Side-chain swaps in a minibinder against a DUF2471 protein

The binder covered a patch of strands and loops on a DUF2471 domain-containing protein from Pseudomonadota, where prolines, alanines, leucines and aromatic rings lay alongside several charged residues. All structures and outcomes described here were computed, and none was measured in the laboratory.

Target sequence: MQHLELCERILEHYGAAGRVAAETLQDALRLNFDNGVEMEVRYPLSDAYAIAWRWGEAELRIDTAPLHPELATFPNHLHRDDGSLAADPLTRIDAAPWDNLRAVIDAVLQAPLLET

Starting binder: QNYYNLDSEERRMIDTLAEYLEKKFGLKVEGGMEELKQKLSEILYAESEDEFYEALDELKEKFAKDEESAEELRKLLKFIVLGGFRDYRRNR

Structure prediction before any mutation:
Amino acid sequence: MQHLELCERILEHYGAAGRVAAETLQDALRLNFDNGVEMEVRYPLSDAYAIAWRWGEAELRIDTAPLHPELATFPNHLHRDDGSLAADPLTRIDAAPWDNLRAVIDAVLQAPLLET
Amino acid sequence: QNYYNLDSEERRMIDTLAEYLEKKFGLKVEGGMEELKQKLSEILYAESEDEFYEALDELKEKFAKDEESAEELRKLLKFIVLGGFRDYRRNR
């Protein structure tokens, strides 16, 4: 249900320019970006999500698994392409799912590795 | 799968998860934090789907405060196992 609504919002927001293609899977969204990023979004609850993407051999992920209490944005955090963990620079647990997803998509469209 | 046989980093992860879940769902843990941690270890390290769902059902029955929170707890734990914790094990 939520994934269907998010998929429709993605296609409405990004579809005319062809920047991002999206489809629903049984329990996820699959996105393909015109910069070559492949992204998988799992958003079962508003405060439980994983947004993972790959660009070539680089793999990054933002997720909310509550396993890293040392990070300032606990529970959500960023896994960088070098395997390191960082505070989540893009999403907030109390934000609407579309606002979070849009922030991640926009950042990844601009810089797949989030480096500027 | 036995909490006390895990290394210190693994136990710290489970301790963190247990405290988080207890606060988030208001779990019934009167004298039961060690039992909660043991059940979480069984869930996280389950070797089969049957073992996973059996341990998850036992955790929900023992610790959840009501049926609605039990269903959300189930969804969250399934999500953690299939995503964040799997990646933690891969990166160790």

The binder's first helix laid Met13, Thr16, Leu17 and Tyr20 against target loop residues between Pro66 and Pro75. From its fourth helix, Phe79 reached the target's Pro44 and Ala48 to Ala50 strand, while Ile80 met target Pro66. Binder Lys24 and Asp87 supplied salt bridges.

The first design, D87P, left predicted binding about the same. Proline gave up the aspartate's salt bridge with target Arg61, while binder Phe85 gained contact with target Asp63 and Ala65, possibly compensating. The starting binder remained the current lead.

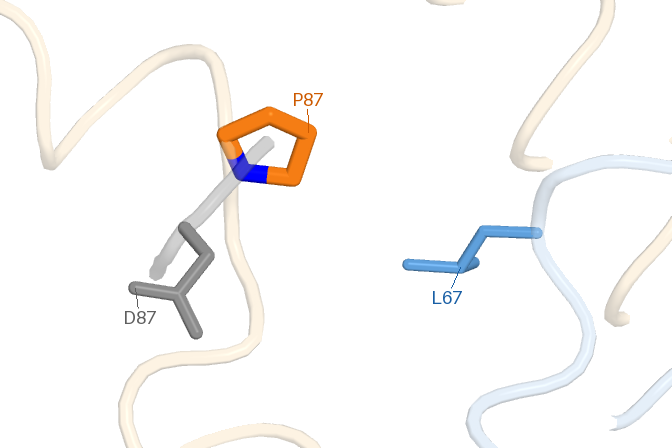
D87P near target Leu67, with the old binder overlaid on the new pose, the old side chain gray, the new orange and the target blue. The close-ups each come from a single predicted structure, whose polar contacts are dashed; only those that persist from model to model count as bonds in the text.

With K24Y, computed binding went down. Lysine had paired with target Asp47, an attraction that neutral tyrosine cannot reproduce. The new complex could not be placed reliably, so the lost charge was only a likely cause.

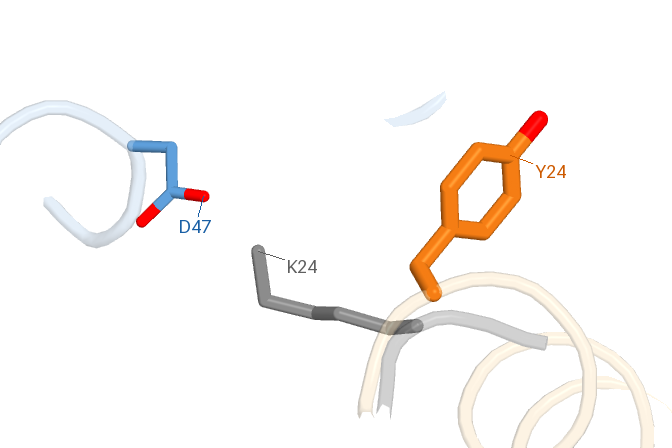
K24Y beside target Asp47.

L17R was predicted to bind far worse. Leucine had rested against target Pro66 and Leu67, and no dependable arrangement emerged with arginine. This nonpolar patch probably offered little to repay stripping water from a charged group.

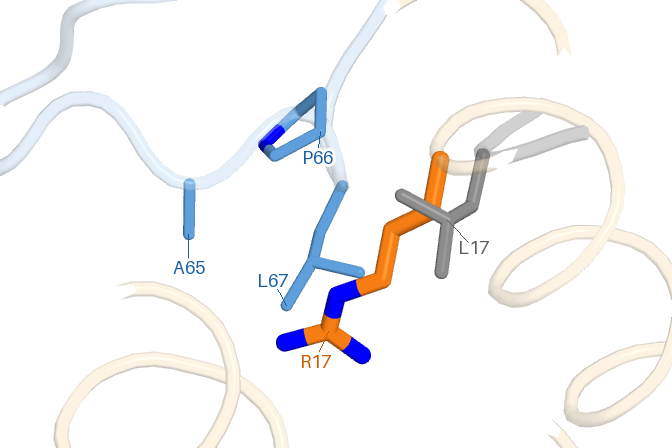
L17R with target Ala65, Pro66 and Leu67.

E72V made little difference to the calculation. Both glutamate and valine only grazed target Leu45, suggesting that neither contributed much in this pose.

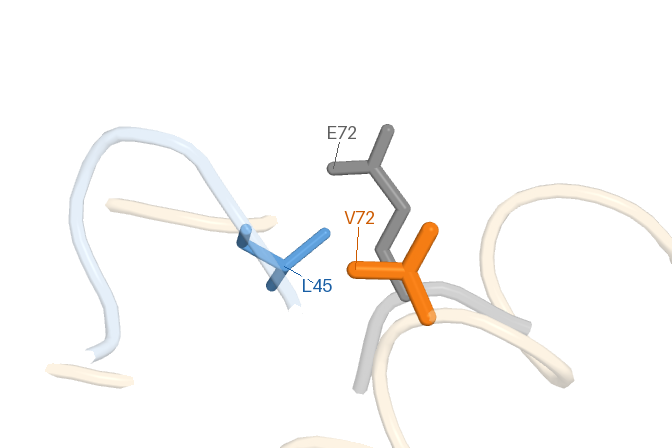
E72V beside target Leu45.

G84A was expected to enhance affinity and became the current lead. Glycine had brushed target Leu67, and alanine added light touches on Arg61, Asp63 and Ala65. Its methyl group may have filled a small gap or steadied the helix, since alanine favors helices more than glycine does.

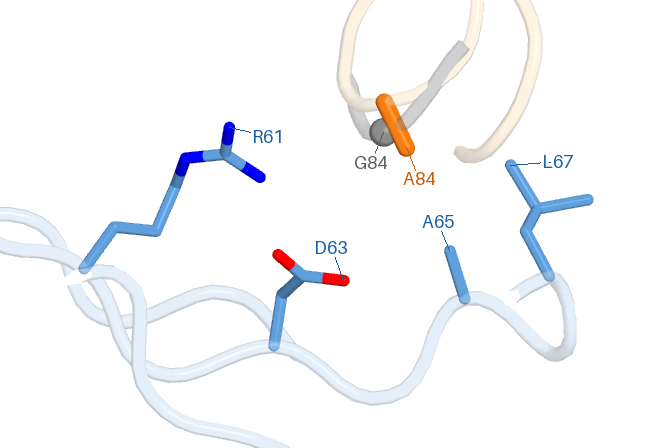
G84A among target Arg61, Asp63, Ala65 and Leu67.

The calculation strongly disfavored T16E. Threonine had sat against target Pro69 and Phe74, whereas glutamate kept only Pro69. A flexible, charged side chain was presumably a poor partner for the nonpolar phenylalanine ring.

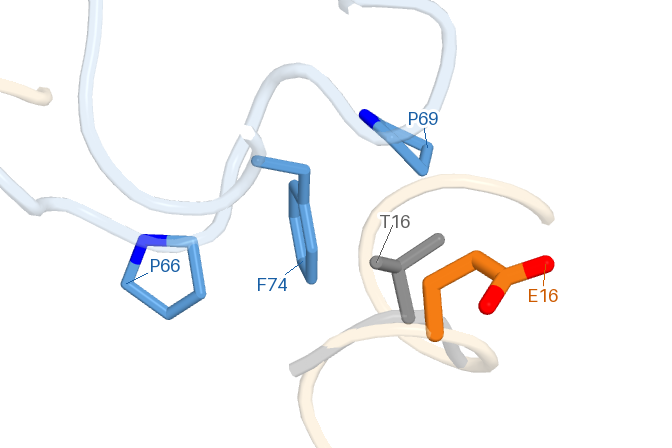
T16E with target Pro66, Pro69 and Phe74.

I80P raised computed binding and joined G84A in the current lead. Isoleucine had leaned on target Pro66, but proline settled against Ala48, Tyr49, Thr64 and Ala65. Binder Phe79 left the Ala48 to Ala50 strand for target Arg42, while binder Leu76 and Val81 gained target Ala48 and Ala65, respectively. Proline usually strains a helix, but here the rearranged packing apparently outweighed that cost.

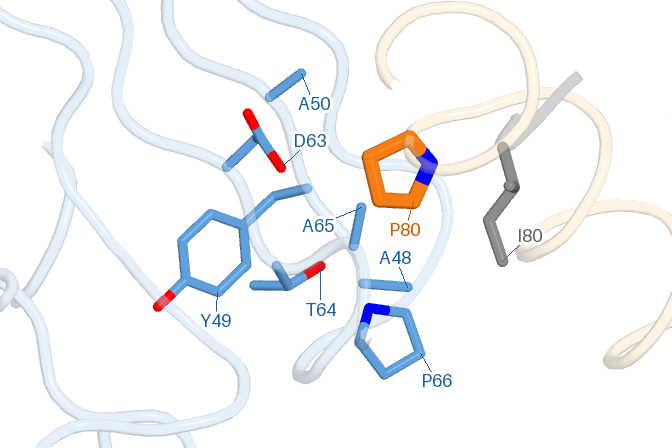
I80P with target Ala48 to Ala50 and Asp63 to Pro66.

L17H made the design much less likely to bind, by the model. Leucine had covered target Pro66 in the current lead, and the histidine version had no trustworthy placement. Together with the arginine result, this suggested a need for nonpolar character here.

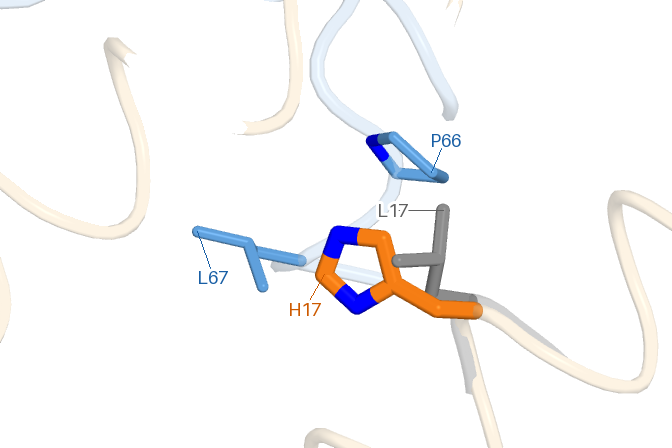
L17H beside target Pro66 and Leu67.

Computed binding fell sharply with T16N. Asparagine lost threonine's contact with target Phe74 and only skimmed Pro69. Because asparagine is neutral, charge alone could not explain both swaps at this position; threonine's compact, branched shape and methyl group probably mattered.

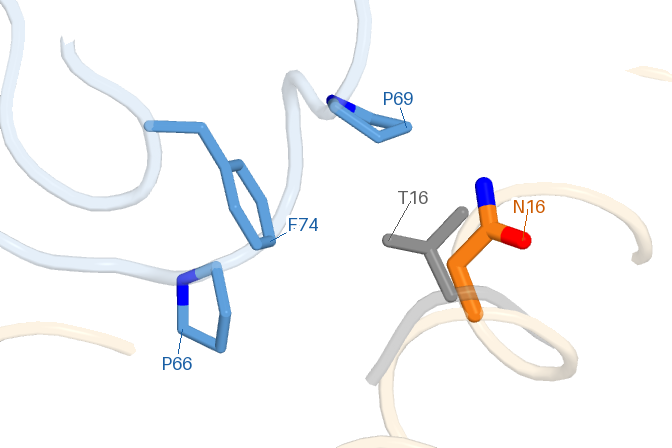
T16N with target Pro66, Pro69 and Phe74.

P80K was expected to reduce affinity greatly. Proline had nestled against target Ala48, Tyr49, Thr64 and Ala65, while the lysine design's pose was uncertain. A long, charged side chain likely suited this largely nonpolar site poorly.

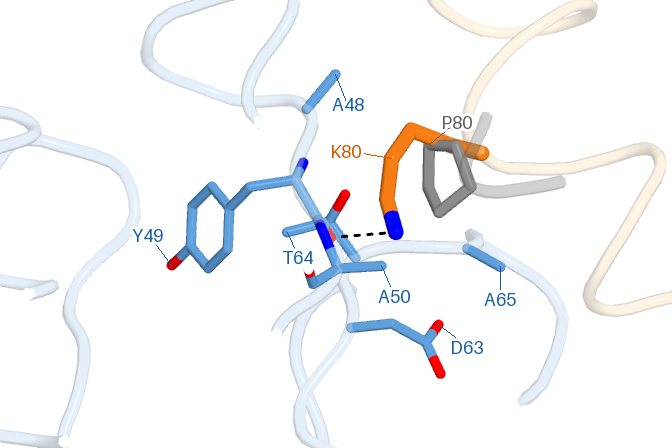
P80K with target Ala48 to Ala50 and Asp63 to Ala65.

S69T+P80I+A84G was predicted to bind far worse. Neither serine nor threonine at binder position 69 held a steady target contact, and the other swaps undid both earlier gains. Ile80 lay on target Ala65 and Pro66, binder Phe79 returned to the strand, and Gly84 lost a light touch on target Asp63. Binder Glu72 and Lys75 also let go of target Leu45, as did Leu76 of target Ala48. The reversions were plausible causes, though no swap was isolated.

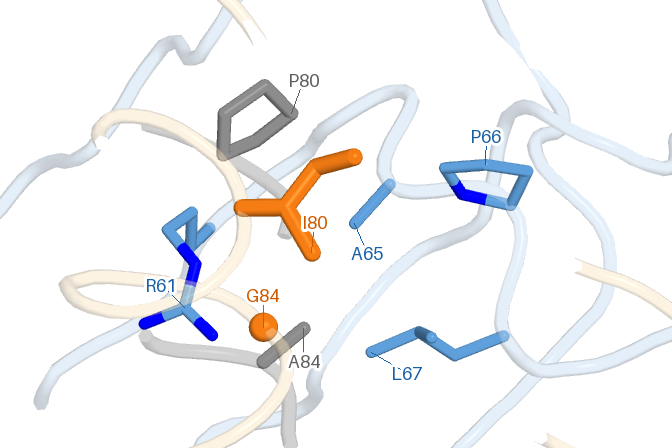
P80I+A84G near target Arg61 and Ala65 to Leu67, with the old binder overlaid on the new pose.

Y20W was disfavored by the calculation. Tyrosine had spanned target Pro66, Phe74 and Pro75, but tryptophan missed Pro75. The larger ring system seemed to match the loop's shape less well.

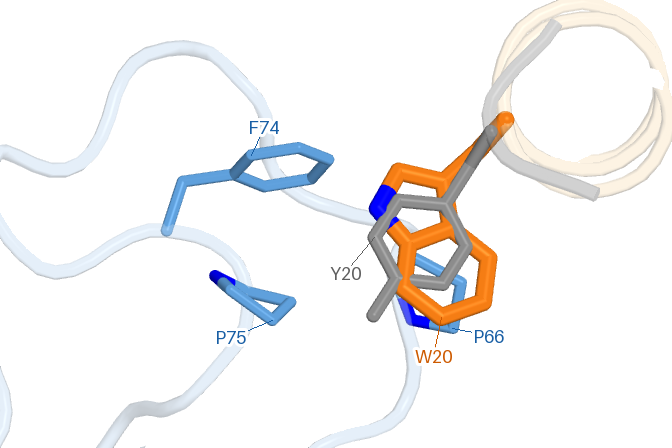
Y20W against target Pro66, Phe74 and Pro75.

P80L lowered computed binding. Leucine contacted target Ala65 and Pro66, giving up proline's hold on Ala48, Tyr49 and Thr64. Binder Phe79 moved back to the strand, and binder Glu72, Leu76 and Val81 lost their packing. Being nonpolar was evidently not enough to preserve the arrangement.

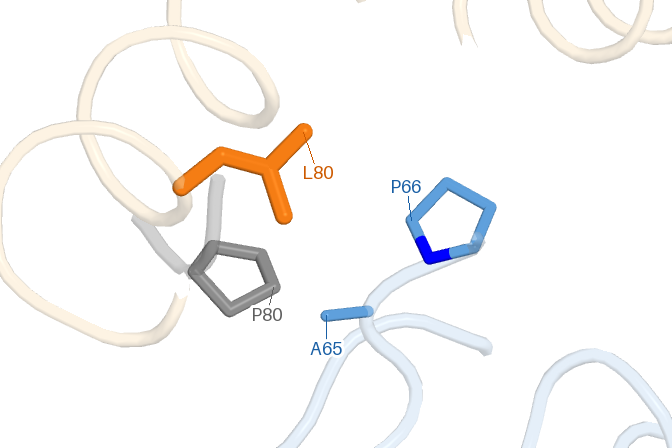
P80L near target Ala65 and Pro66, with the old binder overlaid on the new pose.

By the model, T16Y+A84Y+F85L was much less likely to bind. Tyr16 kept threonine's target partners, Pro69 and Phe74, and Tyr84 pressed on target Leu67 and His79, replacing alanine's light contacts. However, Leu85 lost phenylalanine's faint touch on target Leu67, and binder Tyr20 slipped off target Pro75. The bulky tyrosines may have displaced the binder, but no single swap could be blamed.

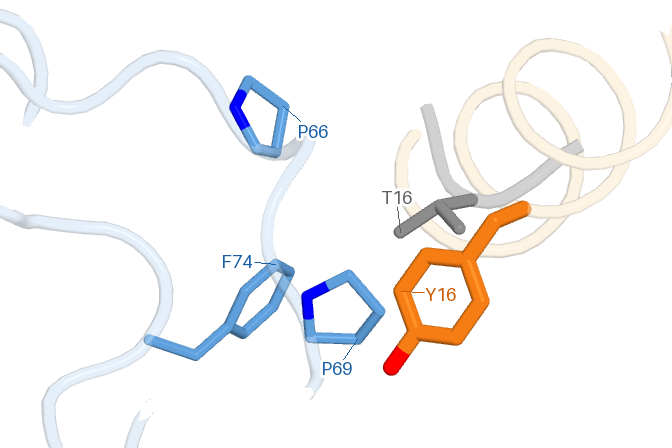
T16Y with target Pro66, Pro69 and Phe74.

V81M brought a large drop in predicted binding. Methionine kept valine's contact with target Ala65 and added Pro66 and Leu67, so the contacts did not explain the loss. Touching more of the target need not mean fitting it better.

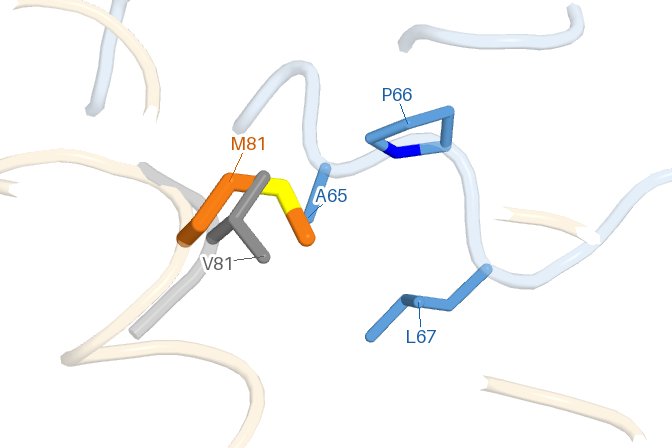
V81M beside target Ala65, Pro66 and Leu67.

E72G+L76F+P80I was predicted to bind far better and became the current lead. Phe76 kept leucine's contact with target Ala48 and added Pro66. Ile80 now lay against target Pro44, Ala48, Tyr49, Ala50 and Ala65, covering more of the strand than proline had. Gly72 only brushed target Leu45, which gained binder Phe25 as a partner and lost binder Lys75. Binder Phe79 and Val81 released target Arg42 and Ala65, respectively.

Isoleucine at position 80 had previously sat by target Pro66, so its new neighbors apparently changed where it fitted. Perhaps Phe76 took over that proline while the tiny Gly72 made room for Phe25, but the gain belonged to the three swaps together.

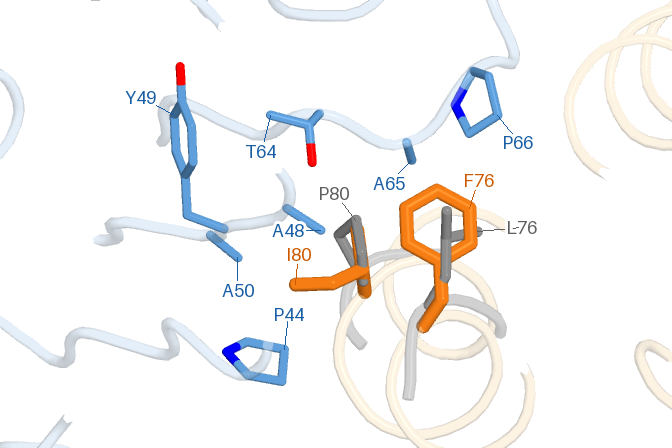
P80I+L76F with target Pro44, Ala48 to Ala50 and Thr64 to Pro66.

That design was the best overall, with computed binding far above the start and a confidently modelled interface. It carried E72G+L76F+G84A, with position 80 back to its original isoleucine.

Final binder: QNYYNLDSEERRMIDTLAEYLEKKFGLKVEGGMEELKQKLSEILYAESEDEFYEALDELKEKFAKDEESAEGLRKFLKFIVLGAFRDYRRNR

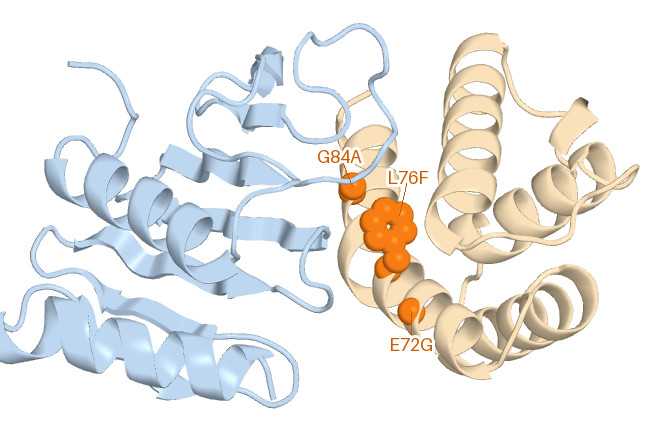
The final complex, with the target pale blue, the binder pale orange and side chains that differ from the start as orange spheres.

The predictions favored closely fitted, mostly nonpolar packing from two binder helices. On the first, that meant compact Thr16 against target Pro69 and Phe74, nonpolar Leu17 on target Pro66, the Tyr20 ring reaching target Pro75, and positive Lys24 beside target Asp47. On the fourth, they favored a nonpolar residue 80 seated on the target strand at Ala48 and Tyr49: proline or, better, isoleucine accompanied by Phe76 and Gly72. Valine at 81 and a small alanine at 84 suited the modelled interface, while the salt bridge from Asp87 appeared dispensable. The predictions argued against charged or strongly polar replacements at binder positions 16, 17 and 80, against losing the charge at 24, and against extra bulk at 20 and 81.